# Shaping a nanobody against the coiled-coil protein SlyX

The target was SlyX, a coiled-coil protein from Clostridium, possibly represented here by a single domain. Its binding site comprised two helical stretches and the short loop between them.

Target sequence: MQVNINHNKTTNGFAERTITVDMYEFNEISLSLEDRLQTLEIRLEDYKNSNFEKLKELIPKTEARIERLKKIIETLKN

Starting nanobody (VHH): QVQLVETGGGLVQAGGSLRLSCAASGNNISTYALGWYRQAPGKQRELVAAIYRSGVIGYADSVQGRFTISRDNAKNAVYLQMNSLTPEDTAVYFCNAERSKTGGGGKGQNYWGQGTQVTVSS

Computed backbone of the complex, before any changes:
Amino acid sequence: MQVNINHNKTTNGFAERTITVDMYEFNEISLSLEDRLQTLEIRLEDYKNSNFEKLKELIPKTEARIERLKKIIETLKN
Amino acid sequence: QVQLVETGGGLVQAGGSLRLSCAASGNNISTYALGWYRQAPGKQRELVAAIYRSGVIGYADSVQGRFTISRDNAKNAVYLQMNSLTPEDTAVYFCNAERSKTGGGGKGQNYWGQGTQVTVSS
Repeated sequence: MQVNINHNKTTNGFAERTITVDMYEFNEISLSLEDRLQTLEIRLEDYKNSNFEKLKELIPKTEARIERLKKIIETLKN
Repeated sequence: QVQLVETGGGLVQAGGSLRLSCAASGNNISTYALGWYRQAPGKQRELVAAIYRSGVIGYADSVQGRFTISRDNAKNAVYLQMNSLTPEDTAVYFCNAERSKTGGGGKGQNYWGQGTQVTVSS
């Protein structure tokens, strides 16, 4: 795996990163992202089913994190 | 089917501590939301603490900072450590295991123990 930082291109105030991976590294990253998605979805279900209002307050933030992660995963499948 | 059996209740002086245990049998509890409820005479059963599948924990405001819920999946058990007890904590404490059907369809599974008495004397 190689990580290159392009100091001539910024997004949100940070230099852009390019990652070069072989197929085995790519599969490991992709599987790890899917596991993280599953974890967040279970956590969201727990928040939705909770009788504690403080936990329910975390629903919108958790939904946003899930949506962003799904977009990353979809990009990797293409 | 899940059977739940509570132990560890008893009589304790105010300021004291008790540790409740709930042993589960009949199924693995790792996929269940586990909770402790209590019911004082003449009152409705109230949720005290819960630990969910993901490891998220919730506490009622009245016990926050004094009570600690934990689970041990290898022993198929859930625990409630109760510190700084007051007479207002006097109640029958019930262990609960609950699991929603996958996808939210149909009836969930909901199991209760028989309860254990906790009495806090002043």

All structures and binding outcomes described here were predicted by computation, and none was measured. Residues are numbered sequentially along each chain, without an antibody numbering scheme.

The starting binder relied mainly on CDR2. Its Y52 lay against target D46, S50 and L55 and hydrogen-bonded to S50. Binder R53 touched target I42, binder S54 met target I42 and R43 and hydrogen-bonded to D46, and binder V56 rested on target R43, Y47 and L55. Framework L47 leaned on target F52.

## 1. A33L

Replacing A33 in CDR1 with leucine reduced predicted binding. The alanine had no steady target contact, and the variant could not be placed reliably. The larger side chain may have fitted poorly in this arrangement of the interface, and alanine was retained.

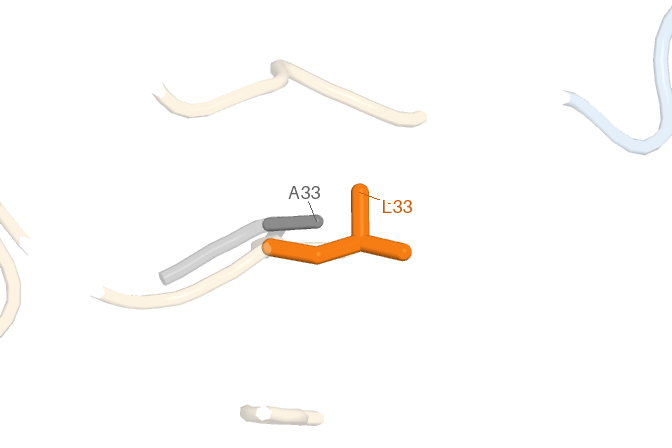
A33L is shown with the old side chain gray and the new one orange; target residues, blue in close-ups, are too distant to appear. Here and below, any dashes link polar atoms that lie close in one sampled model; the text counts only contacts that most of the models share.

## 2. Y59R

The CDR2 substitution Y59R greatly underperformed the starting design in silico and was dropped. Tyrosine only grazed target F52, and no dependable pose emerged with arginine. So faint a contact did not explain so large a loss.

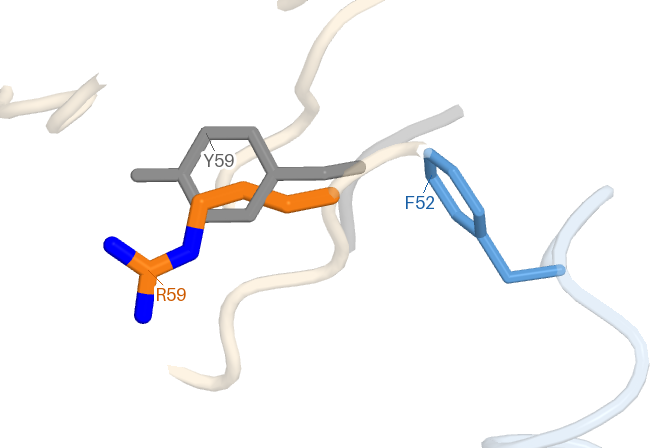
Y59R is shown beside target F52.

## 3. Y52F and Y59S

Together, Y52F and Y59S in CDR2 were expected to reduce affinity, and neither was kept. Phenylalanine lacked the hydroxyl that probably bonded to target S50, while serine removed a ring near target F52. The pose was uncertain, and the loss could not be assigned to either substitution alone.

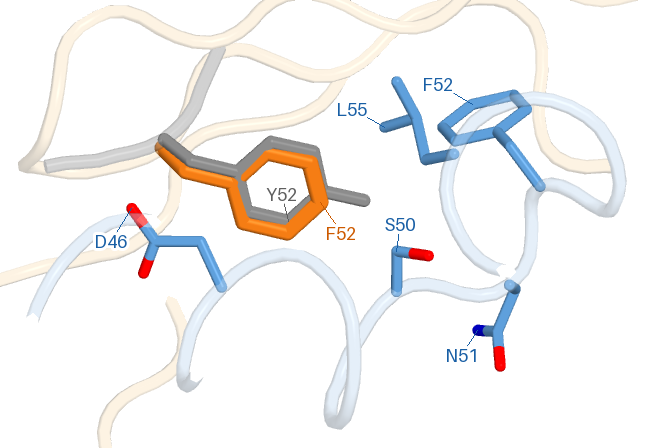
Binder Y52F is shown with target D46, S50, N51, F52 and L55.

## 4. G58F

With G58F in CDR2, predicted binding was sharply reduced, so glycine stayed. It had lain just within reach of target F52 and L55, whereas the variant had no convincing pose. A bulky ring may have crowded the interface or strained a backbone suited to glycine.

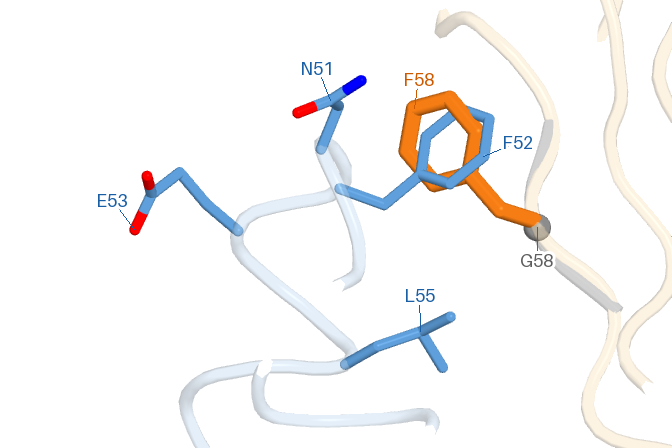
G58F is laid onto the earlier pose near target N51, F52, E53 and L55.

## 5. V56M

The CDR2 candidate V56M underperformed by a wide margin in silico and was discarded. Valine had nestled against target R43, Y47 and L55, but methionine left the pose unresolved. Both are hydrophobic, which suggested that valine's compact, branched shape mattered.

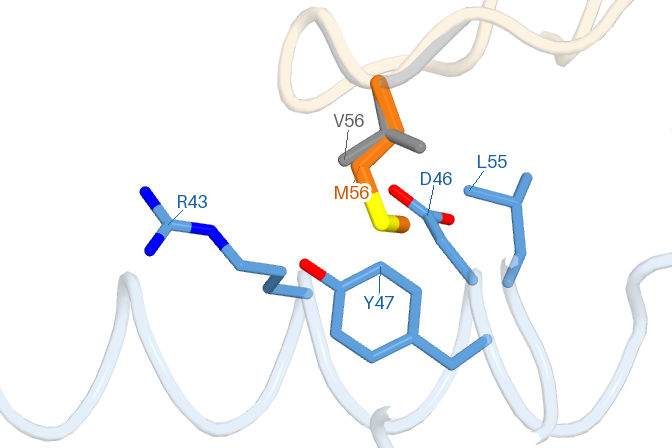
V56M is overlaid on the earlier pose with target R43, D46, Y47 and L55.

## 6. S100T

In CDR3, S100T left predicted binding essentially unchanged. Serine brushed target E45 and N49, and threonine brushed only N49. The extra methyl group apparently found little to bury against, and it was not carried forward.

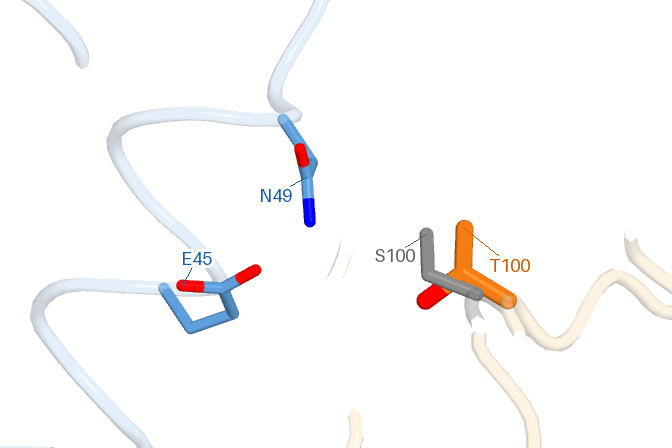
S100T is shown with target E45 and N49.

## 7. I57T

Predicted binding was about the same after I57T in CDR2. Both residues made only glancing contact with target L55, consistent with a position that contributed little directly. The starting sequence remained the best design so far.

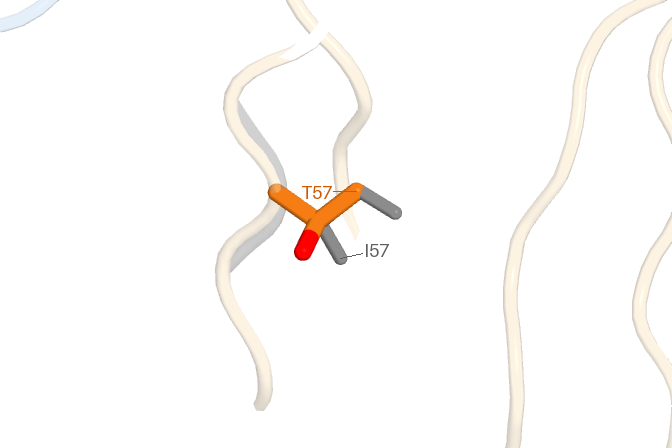
I57T is shown with no target residue close enough to draw.

## 8. Y52D and S100P

Combining Y52D in CDR2 with S100P in CDR3 improved predicted binding, and the pose shifted. Where binder Y52 had contacted target D46, S50 and L55, the aspartate lay against target Y47 and hydrogen-bonded to it. Proline settled on target D46 and N49, replacing serine's marginal contacts, and may have stiffened its loop.

Elsewhere, binder A33 and Y37 gained contact with target F52, and binder L47 reached target K54. Binder R53 left target I42, and binder S54 lost its hydrogen bonds to target D46. This candidate could not separate the two substitutions, and both entered the best design so far.

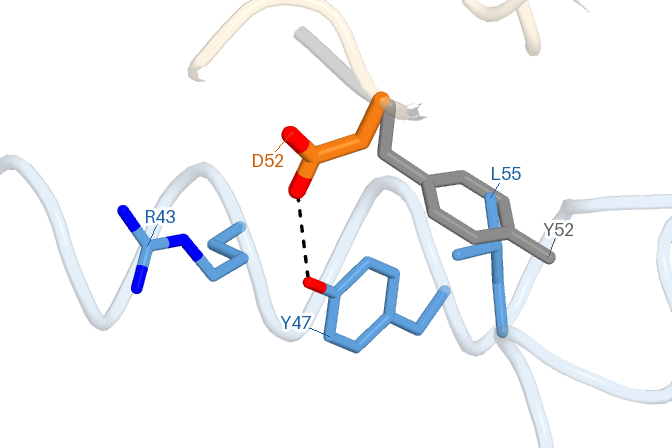
Y52D is shown with target R43, Y47 and L55, the old binder laid onto the new pose.

## 9. P100T

P100T was expected to reduce affinity greatly relative to the new design. Proline had rested on target D46 and N49, while threonine yielded no reliable pose. Since threonine and serine had performed alike earlier, the shifted interface probably depended on proline's ring or restricted backbone. Proline was kept.

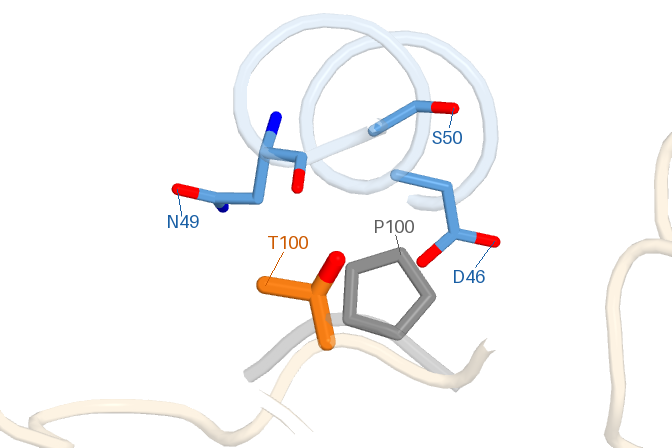
P100T is laid onto the earlier pose beside target D46, N49 and S50.

## 10. S54F

The CDR2 substitution S54F far outperformed the best design so far in silico. Serine by then only skimmed target R43, whereas phenylalanine spread across target T39, I42 and R43. The ring plausibly buried the nonpolar parts of this helical patch, at little cost because serine's hydrogen bonds had already gone. F54 was carried forward.

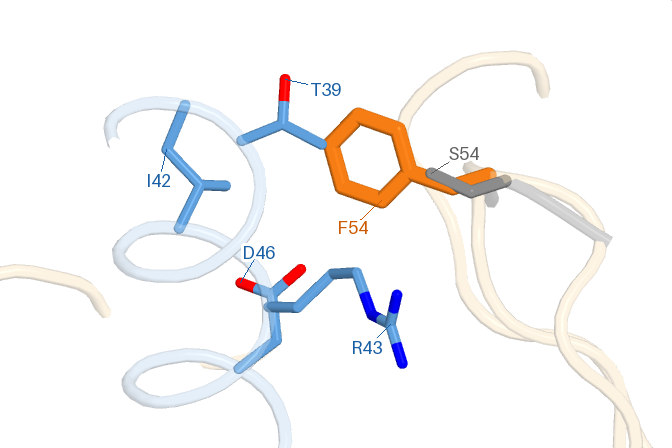
S54F is shown with target T39, I42, R43 and D46.

## 11. E98K

Predicted binding was greatly reduced by E98K in CDR3. Glutamate had touched target S50 and F52 and hydrogen-bonded to S50 and the backbone of N51. The variant could not be positioned with confidence, perhaps because lysine's side chain cannot replace a carboxylate as a hydrogen-bond acceptor. E98 stayed.

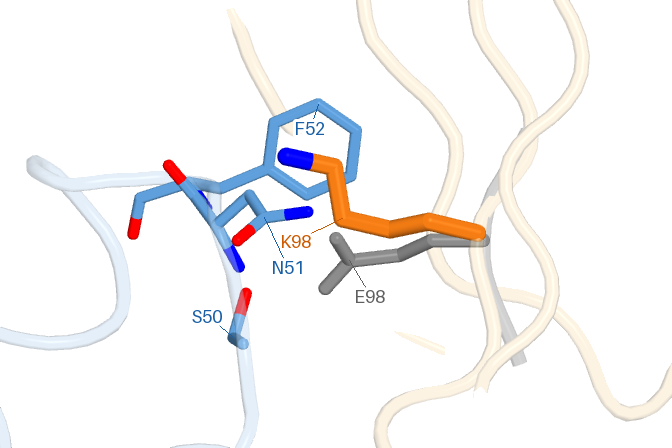
E98K is overlaid on the earlier pose with target S50, N51 and F52.

## 12. R53L

R53L in CDR2 underperformed severely in silico and was rejected. Arginine had formed a salt bridge with target D46, and leucine gave no settled pose. Leaving that acidic residue without its positive partner was a likely cause.

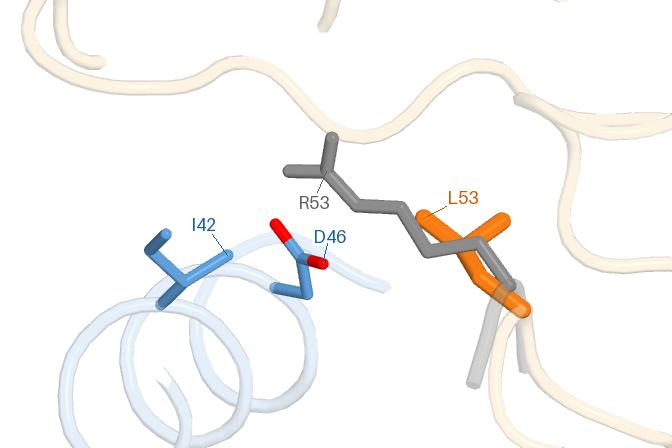
R53L is shown with target I42 and D46.

## 13. D52K

The CDR2 charge reversal D52K was expected to reduce affinity steeply, so aspartate remained. It had touched and hydrogen-bonded to target Y47, while the lysine variant's placement was uncertain. A long, positive side chain may have lost that bond and been repelled by nearby target R43.

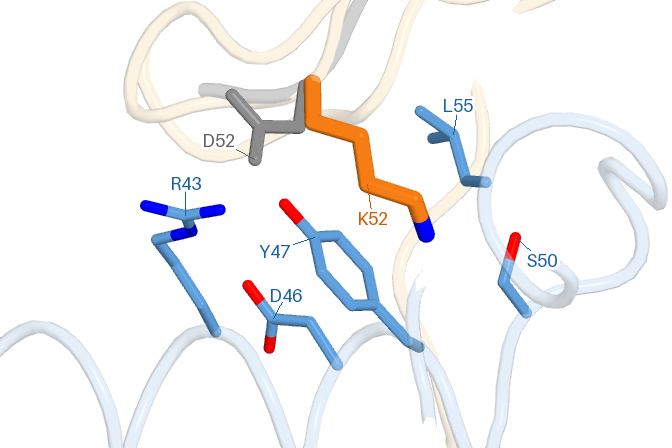
D52K is laid onto the earlier pose among target R43, D46, Y47, S50 and L55.

## 14. D52S

With D52S, predicted binding was much reduced, and the candidate was set aside. Serine contacted target L55 in place of Y47, the pose shifted, and binder F54 lost target T39. A small polar group apparently could not hold the arrangement that aspartate supported.

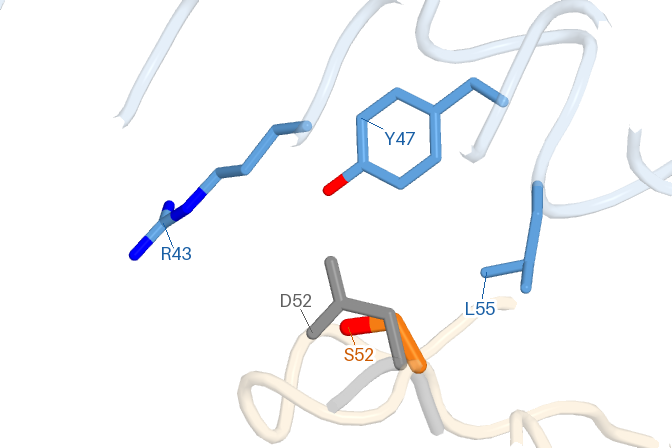
D52S is shown with target R43, Y47 and L55.

## 15. D52Q and F54I

The CDR2 pair D52Q and F54I underperformed heavily in silico and was not adopted. Binder D52 had engaged target Y47, and binder F54 had covered target T39, I42 and R43, but their replacements gave no trustworthy pose. Losing the charge, the aromatic ring or both could have been responsible.

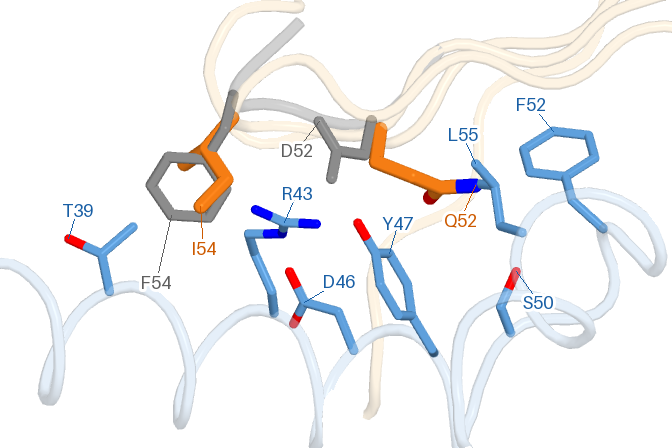
D52Q and F54I are overlaid on the earlier pose with target residues including T39, R43, D46 and Y47.

## 16. A33L

Made in the design carrying D52, F54 and P100, the CDR1 substitution A33L was expected to enhance affinity and was kept. Alanine had touched only target F52, while leucine reached D46, F52 and L55. Binder D52 also gained a salt bridge with target R43, and binder R53 regained target I42, although binder P100 lost target D46.

The same substitution had reduced predicted binding in candidate 1. The intervening shift in pose had probably brought position 33 opposite a space that leucine could fill.

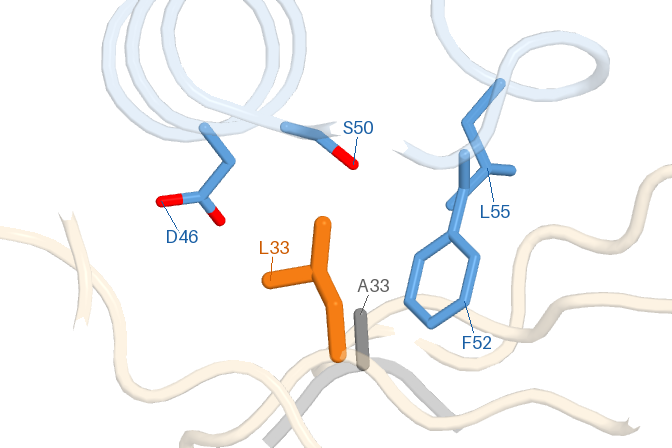
A33L is shown with target D46, S50, F52 and L55.

## The final design and what SlyX favored

Candidate 16 was the best overall. Carrying A33L, Y52D, S54F and S100P, it far outperformed the starting nanobody in silico and had a confidently predicted interface.

Final sequence: QVQLVETGGGLVQAGGSLRLSCAASGNNISTYLLGWYRQAPGKQRELVAAIDRFGVIGYADSVQGRFTISRDNAKNAVYLQMNSLTPEDTAVYFCNAERPKTGGGGKGQNYWGQGTQVTVSS

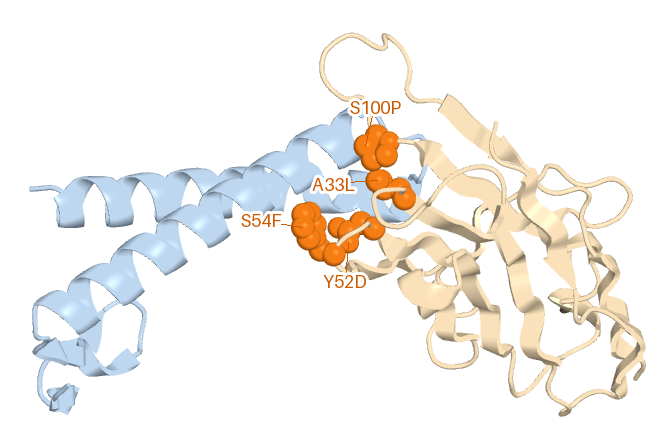
The final complex is shown with the target pale blue, the binder pale orange and the side chains that differ from the start as orange spheres.

The predictions favored a largely nonpolar surround for target F52, supplied by binder L33, Y37, L47 and A50, with N96 and E98 alongside. They also favored an aromatic ring at binder position 54 over target T39, I42 and R43, and proline at binder position 100.

The preferred polar residues each had specific partners. Binder D52 paired with target R43 and Y47, binder R53 with target D46, and binder E98 with the target loop at S50 and N51. Framework D61 formed a salt bridge with target K54, though it was never varied.

The predictions argued against reversing the charge at binder positions 52 or 98, or removing it at 52 or 53. In the starting pose, they also disfavored methionine for the compact V56, a ring at G58 and arginine at Y59. Added hydrophobic bulk was favored where the pose offered it a matching surface, as at binder positions 33 and 54.